Mutating a minibinder against a PAS domain S-box-containing protein

The target is a PAS domain S-box-containing protein from Cytophagales, and the sequence used here may be one domain of it.

Target sequence: MSKKNLDRMMCLDVFLMSLSLEERRALQAYIFSSTTSKHILECFDVASLSWQVRLDDNRDRQYLQKIALQMQWQNNLNEILQKPYEALVLTNAERVILWVNKGFETMTGYRTCEVLGKRPSFLQGKNTDPNTRLQFRQKLQEGKNFDLTIVNYRKNGEEYFCRVEIHPLTSPLGQISHYLALEQEI

Starting binder: SNQDRVDELQAKVIDAQQNPTTLEQLDELRKEIHAVASNKGYSDEQRDFADKMLVEAVLMIYMQQ

Backbone model:
């Protein structure tokens, strides 16, 4: 995405967020109900797509925070989620997937129902470096935050490089009960 | 109807959240939800909702272990 297109999205997003719900509906109705210039429609389409992505992320964050209330993790989840990510994966201490965000489904091509109960290692394949797998295992045992880049495979078989940042989440008793992975394709 | 099935499963999830439920009952519920979530005969909205119910069922099973 070019810097110019990103700047246009950011400016329009700020404008739309400053409007009330009723004002946004009125603007939408005006644009679609009248003869409008190509430029206006192009700007609205870009802002609508950016808005949808933001709405999905907000819903996913809210759901993850609901889980966090149930699990009573000692970590500051809001601080963790300020770090960059496209995909989120929550596992238990045995690395069994309990939840994924929408970004994970987009990145991997797998639906939630296809991945719950599996371990994230199912994404690995022929070109996944065995040394990176060993580093992952060792870092998990150390019980600290860490990040590694690993080769993964989408449902359609396409290879991609994934930067995975792991945050061990601790129970009120101080034991690691879960892992939260913040993932970005690079 | 497909929506009737989704509504029935939602009612079972709510009941399982409010009343004592065995692991066997939860696992059966999980399987029923998974069958809907993986069935392309349901709308995208219905399958997305089933995915959310599936996470709830998995969490309930996990919390009992």
């Amino acid at each position: 995405m070019s810097k110019k297109n990103l700047d246009r999205m950011m400016c329009l997003d700020v404008f739309l967020m400053s409007l009330s719900l009723e004002e946004r509906r009125a603007l939408q109705a005006y644009i679609f109900s009248s003869t409008t210039s190509k430029h206006i429609l192009e700007c609205f389409d870009v802002a609508s797509l950016s808005w949808q992505v933001r709405l999905d992320d907000n819903r996913d964050r809210q759901y993850l925070q609901k889980i966090a209330l149930q699990m009573q993790w000692q970590n500051n989840l809001n601080e963790i989620l300020q770090k960059p990510y496209e995909a989120l994966v929550l596992t238990n201490a045995e690395r069994v997937i309990l939840w994924v965000n929408k970004g994970f489904e987009t990145m991997t091509g797998y639906r939630t129902c296809e991945v719950l109960g599996k371990r994230p290692s199912f994404l690995q394949g022929k070109n996944t470096d065995p040394n990176t797998r060993l580093q992952f295992r060792q870092k998990l045992q150390e019980g600290k935050n860490f990040d590694l880049t690993i080769v993964n495979y989408r449902k359609n078989g396409e290879e991609y490089f994934c930067r995975v940042e792991i945050h061990p989440l601790t129970s009120p008793l101080g034991q690691i009960s879960h892992y939260l992975a913040l993932e970005q394709e690079i | 109807s497909n929506q009737d099935r989704v509504d029935e499963l939602q009612a079972k999830v709510i009941d399982a959240q409010q009343n004592p439920t065995t692991l066997e009952q939860l696992d059966e519920l999980r399987k029923e939800i998974h069958a809907v979530a993986s069935n392309k005969g349901y709308s995208d909205e219905q399958r997305d909702f089933a995915d959310k119910m599936l996470v709830e069922a998995v969490l309930m099973i996990y919390m009992q272990q």

All structures and changes in binding described here are computed predictions, not measurements.

1. The first round makes the mutation Gln17→Leu in helix 1 of the binder, where the glutamine has no steady contact with the target. With Gln17→Leu, the predicted affinity of the binder for the target falls sharply. The variant cannot be placed reliably on the target, and no lost contact explains why. A hydrophobic side chain here might disturb the binder's own structure, but that is conjecture. The starting design is kept.

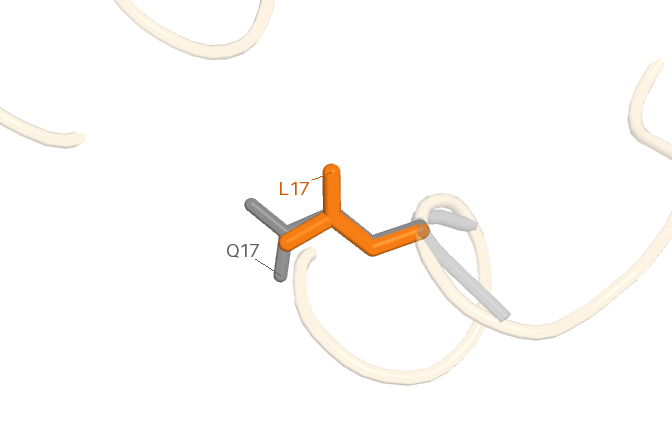
Gln17→Leu overlaid on the starting pose, with the old side chain in gray and the new one in orange; target residues are blue in the close-ups, but none is near enough to appear here. Only one of the repeated predictions is pictured each time, with dashes for its possible hydrogen bonds; some don't hold up in repeat predictions, and the text doesn't count them.

2. Ser38→Ala removes a hydroxyl group from binder helix 2, where the serine only grazes target Cys113. Variant Ser38→Ala, modelled against the target, shows a large loss in affinity. No trustworthy arrangement of the complex emerges. So faint a contact hardly accounts for the result, although the hydroxyl may help to organize this end of the helix. Ser38 stays.

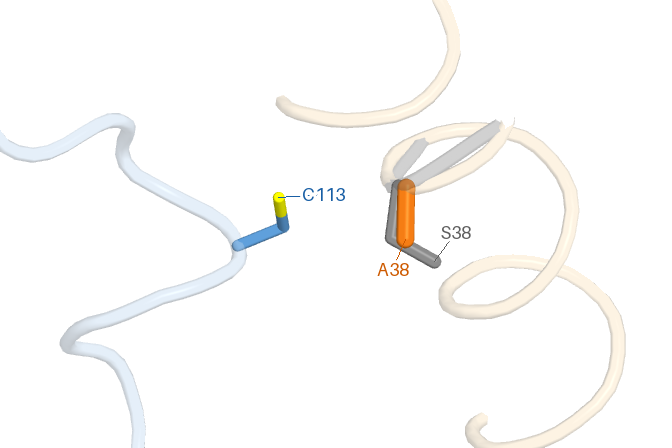
Ser38→Ala overlaid on the starting pose, beside target Cys113.

3. Met63→Arg changes a residue near the end of binder helix 3 that rests against target Met71. Per the model, Met63→Arg probably impairs recognition of the target severely. The variant finds no well-defined position. Two methionines make a pliable, nonpolar contact, and a charged guanidinium group is likely a poor substitute in it. The starting design remains the best design so far.

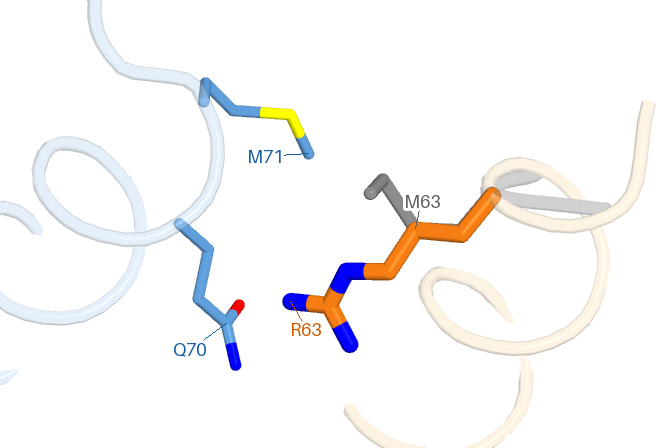
Met63→Arg overlaid on the starting pose, with target Gln70 and Met71.

4. Asp27→Glu lengthens an acidic side chain in binder helix 2 that has no lasting contact with the target. With Asp27→Glu, the computed affinity rises. Glu27 does not engage the target either, so the contacts do not explain the gain. Glutamate generally suits a helix better than aspartate does, and it may steady the binder's fold while preserving the charge. The mutation is carried forward, and this variant becomes the best design so far.

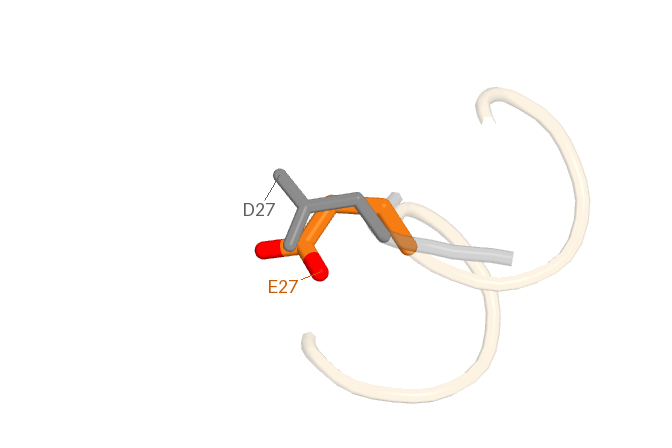
Asp27→Glu, with no target residue close enough to be drawn.

5. Gln17→Leu is now tried in the design carrying Glu27. Binder Gln17 still makes no regular contact with the target. The variant, modelled against the target, shows a steep loss in affinity. As in round 1, its placement is unreliable and the contacts offer no explanation. Whatever Glu27 contributes does not make up for the leucine, and Gln17 is retained.

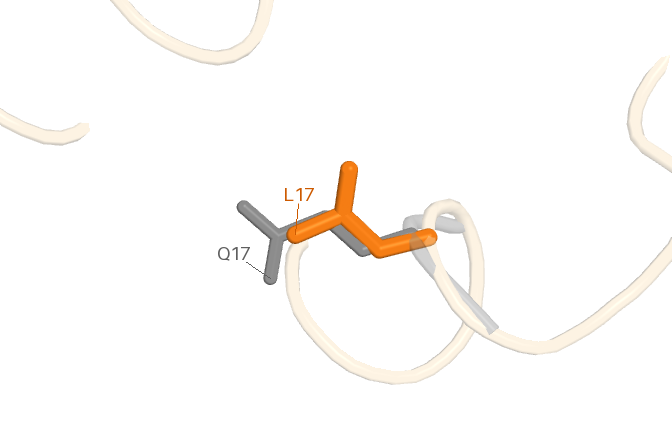
Gln17→Leu overlaid on the pose of the Glu27 design, with no target residue near enough to show.

6. Met63→Arg is also applied to the Glu27 design, again replacing the binder methionine that lies against target Met71. Per the model, the mutation probably does serious harm to recognition of the target. Once more there is no dependable model of the complex. The agreement between the two backgrounds supports the idea that this spot prefers a nonpolar partner, and Met63 is kept.

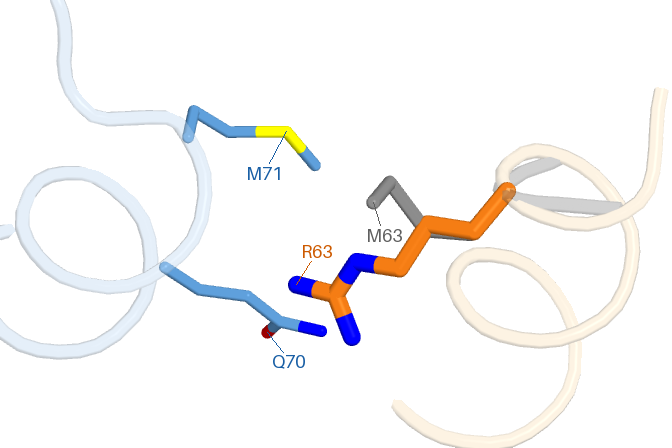
Met63→Arg overlaid on the pose of the Glu27 design, near target Gln70 and Met71.

7. Glu56→Asp shortens a side chain in binder helix 3. The glutamate lies against target Tyr63, hydrogen-bonds to it, and forms a salt bridge with target Lys66. With Glu56→Asp, the predicted affinity falls. Asp56 keeps the hydrogen bond to Tyr63 but loses the packing and the salt bridge. The charge is unchanged, so the likely problem is reach: with one methylene group fewer, the side chain cannot serve both target residues. Glu56 stays.

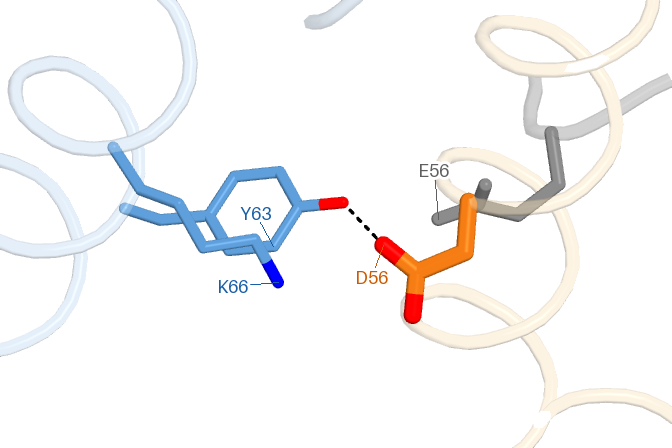
Glu56→Asp with target Tyr63 and Lys66.

8. Glu56→Val puts a short, branched, nonpolar side chain in place of the same binder glutamate, the partner of target Tyr63 and Lys66. Variant Glu56→Val, modelled against the target, shows a large loss in affinity. Its position on the target is too uncertain for contacts to be assigned. Valine can form neither the hydrogen bond nor the salt bridge, which may be why it fares worse than aspartate. The best design so far is unchanged.

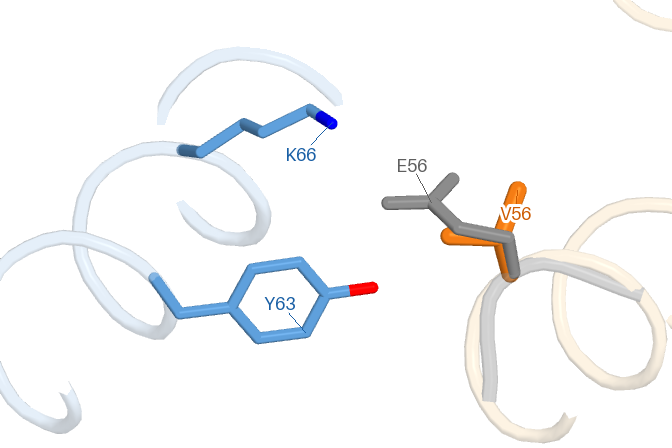
Glu56→Val overlaid on the pose of the Glu27 design, with target Tyr63 and Lys66.

9. Ser38→Ala is tested in the Glu27 design, where the binder serine just brushes target Cys113. Per the model, Ser38→Ala probably weakens recognition of the target greatly. As in round 2, the complex cannot be modelled with confidence, and the slight contact does not explain it. A residue can evidently matter to the prediction while hardly touching the target. The serine is retained.

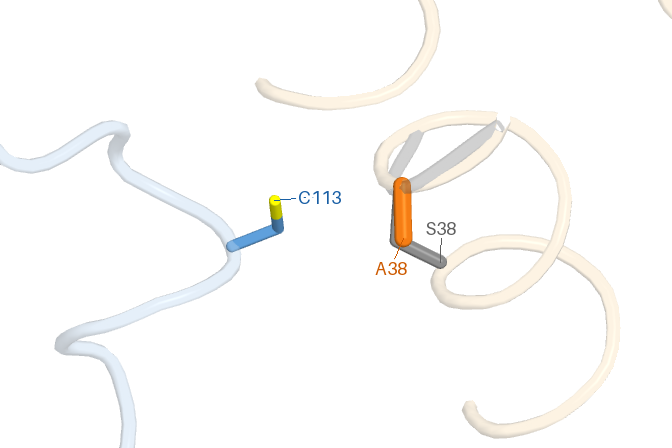
Ser38→Ala overlaid on the pose of the Glu27 design, next to target Cys113.

10. Tyr62→Asp replaces a large aromatic residue in binder helix 3 with a small acidic one. The tyrosine packs against target Met71, Asn92, Leu98 and His178, and hydrogen-bonds to His178. With Tyr62→Asp, the predicted affinity rises markedly. Asp62 keeps only the contact with Leu98 and the hydrogen bond to His178. Elsewhere, the backbone of binder Ala37 gains a hydrogen bond to target Arg111, and binder Val58 settles against target Leu98. A plausible reading is that the ring holds the binder slightly off the surface, whereas aspartate lets it sit closer and still supplies a polar partner for the histidine. The design with Glu27 and Asp62 becomes the best design so far.

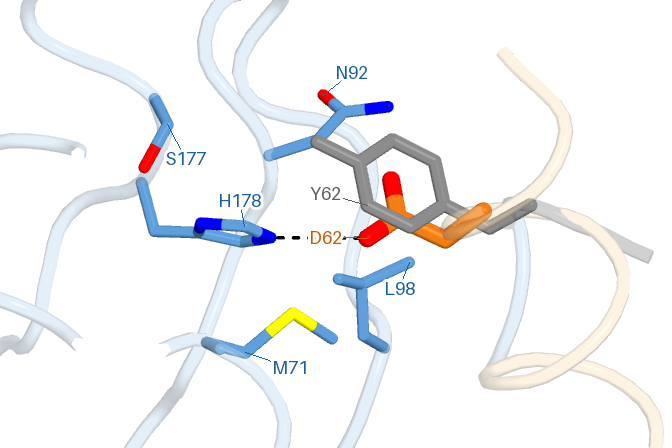
Tyr62→Asp among target Met71, Asn92, Leu98, Ser177 and His178.

11. Glu56→Gln keeps the length of the binder side chain that meets target Tyr63 and Lys66, but removes its charge. Variant Glu56→Gln, modelled against the target, shows essentially no change in affinity. The binder, however, shifts its position. Gln56 now hydrogen-bonds to the backbone of target Cys11 and Phe15 and lies against Phe15. Binder Val13 and Ile14 also meet that phenylalanine, binder Gln10 reaches target Leu27, and binder Val55 leaves target Tyr63. The new contacts may offset the lost ones, so the result does not show that glutamine can do the glutamate's job in the original arrangement. Glu56 is kept.

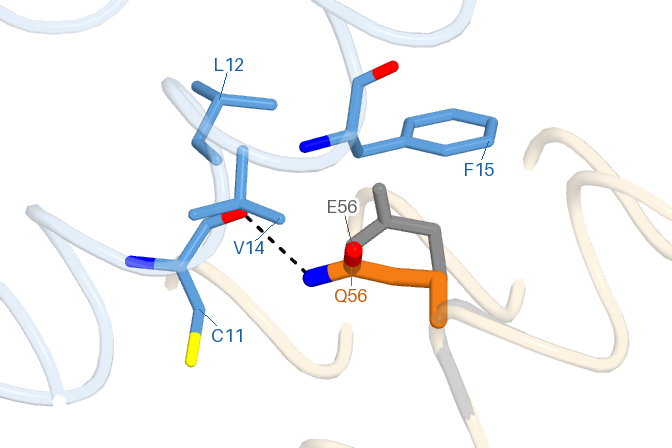
Glu56→Gln, with the previous binder overlaid on the variant's pose, beside target Cys11, Leu12, Val14 and Phe15.

12. Asp62→Gly removes the binder side chain that touches target Leu98 and hydrogen-bonds to target His178. Per the model, Asp62→Gly probably impairs recognition of the target. Gly62 makes no steady contact, and the binder moves. Taken with round 10, this suggests that small size is not enough: the position seems best served by a compact side chain that still engages His178. Glycine may also loosen the helix. Asp62 stays.

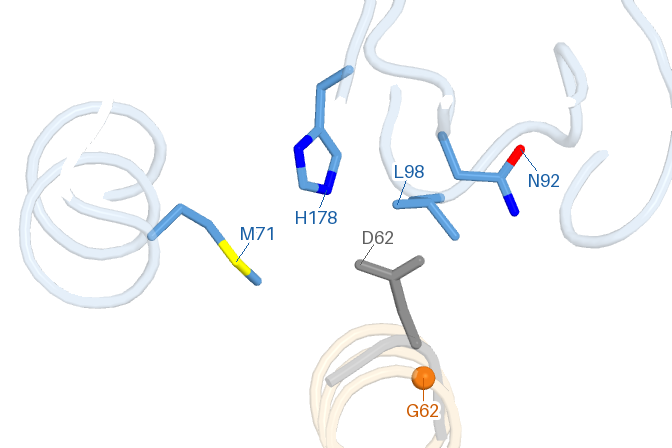
Asp62→Gly with target Met71, Asn92, Leu98 and His178.

13. Gly41→Asn adds a polar side chain in the loop between binder helices 2 and 3, where the glycine has no steady contact with the target. With Gly41→Asn, the computed affinity stays about where it was. Asn41 likewise stays clear of the target. Asparagine can adopt many of the turn conformations that favor glycine, which may explain the tolerance. The mutation is not carried forward.

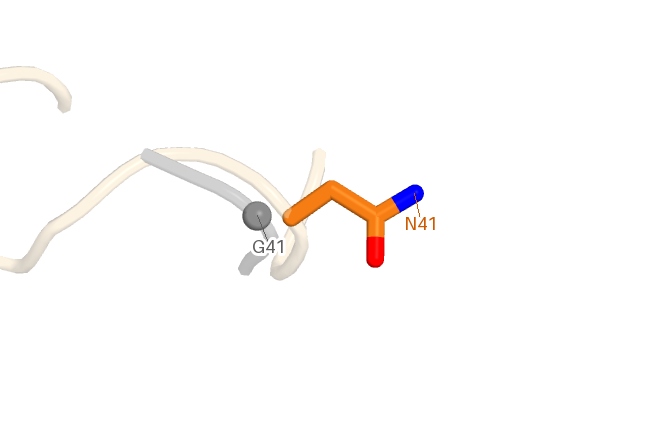
Gly41→Asn, with no target residue close enough to be drawn.

14. Val55→Trp enlarges a residue in binder helix 3 that nestles among target Tyr63, Trp99 and Leu116. Variant Val55→Trp, modelled against the target, shows a large loss in affinity. Trp55 touches the same residues and reaches target Thr112 as well. But binder Asp51 loses its hydrogen bond to the backbone of target Cys113, and binder Leu59 loses contact with target Leu98. Since these losses lie one helical turn to either side, the indole probably acts as a wedge that lifts the helix. Val55 is retained.

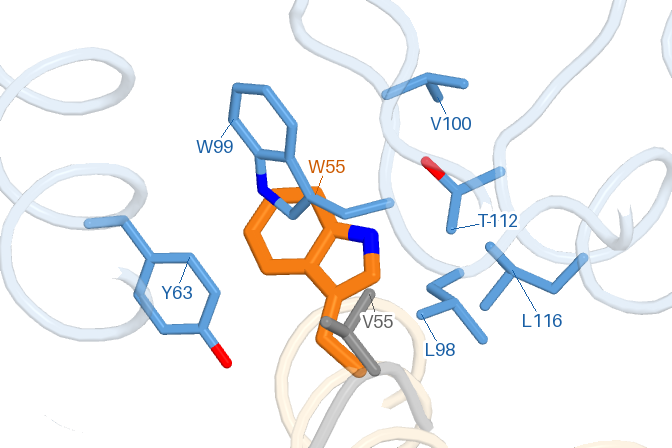
Val55→Trp among target Tyr63, Leu98, Trp99, Val100, Thr112 and Leu116.

15. Val58→Ala trims a residue in binder helix 3 that rests on target Leu98. Per the model, Val58→Ala probably leaves recognition of the target intact. Ala58 only skims the leucine. The contact may be of modest value because binder Leu59 and Asp62 also cover Leu98, or alanine's preference for helices may compensate for its loss. With no clear gain, Val58 is kept.

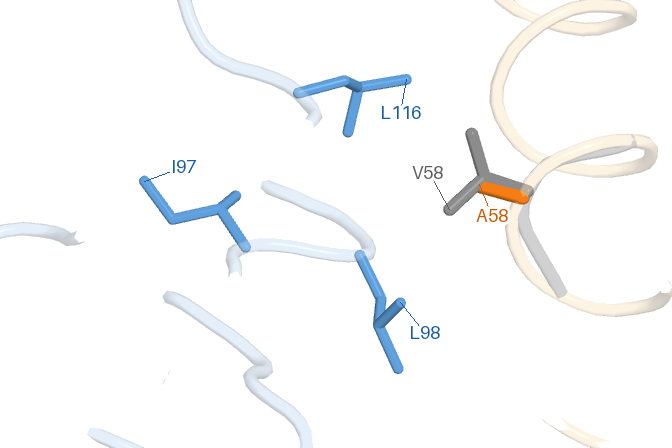
Val58→Ala with target Ile97, Leu98 and Leu116.

16. Asp48→Glu lengthens a side chain early in binder helix 3 that forms a salt bridge with target Arg111. With Asp48→Glu, the predicted affinity remains much the same. Glu48 makes only glancing contact with the arginine, and the salt bridge is gone. It may be dispensable because binder Asp51 also pairs with Arg111. The mutation is not adopted.

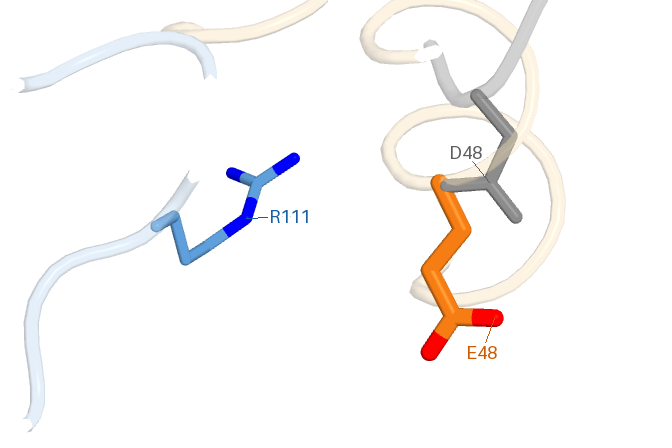
Asp48→Glu beside target Arg111.

The best design overall carries Asp27→Glu + Tyr62→Asp. It is predicted to bind much better than the starting design, and its interface is modelled with confidence.

Final binder: SNQDRVDELQAKVIDAQQNPTTLEQLEELRKEIHAVASNKGYSDEQRDFADKMLVEAVLMIDMQQ

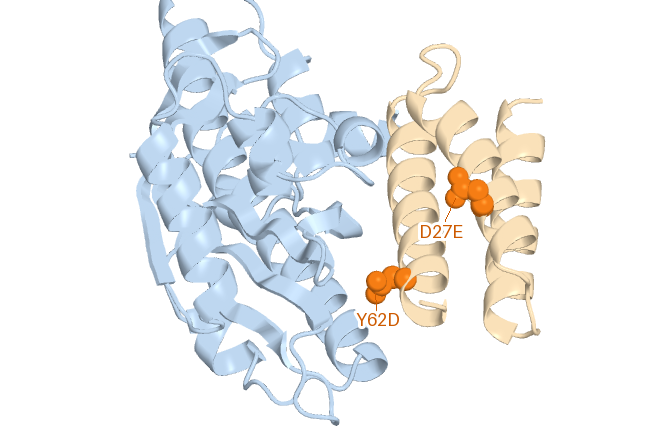
The whole final complex, with the target in pale blue, the binder in pale orange, and the side chains that differ from the start as orange spheres.

For this target, the predictions favor a binder that lays helix 3 closely along a largely nonpolar surface, with polar contacts around it. At the center, binder position 55 suits a compact hydrophobic residue such as valine against target Tyr63, Trp99 and Leu116. Binder Leu54 and Leu59 extend this patch, although neither is varied here. Position 63 favors methionine over arginine opposite target Met71. Position 62 does best with a short acidic side chain that hydrogen-bonds to target His178, and position 56 needs the length and charge of glutamate to engage both target Tyr63 and Lys66.

At the other end of the interface, target Arg111 pairs with binder Asp48 and Asp51 and hydrogen-bonds to the backbone of binder Ala37 and Arg47, while the backbone of target Cys113 hydrogen-bonds to binder His34 and Asp51. Of these binder residues only Asp48 is tested, and it tolerates glutamate, just as position 58 tolerates alanine and position 41 asparagine.

The predictions argue against bulky rings at binder positions 55 and 62, glycine at 62, short side chains at 56, and arginine at 63. They also favor Glu27, and Gln17 and Ser38 over the nonpolar replacements tried, although these residues have little or no contact with the target.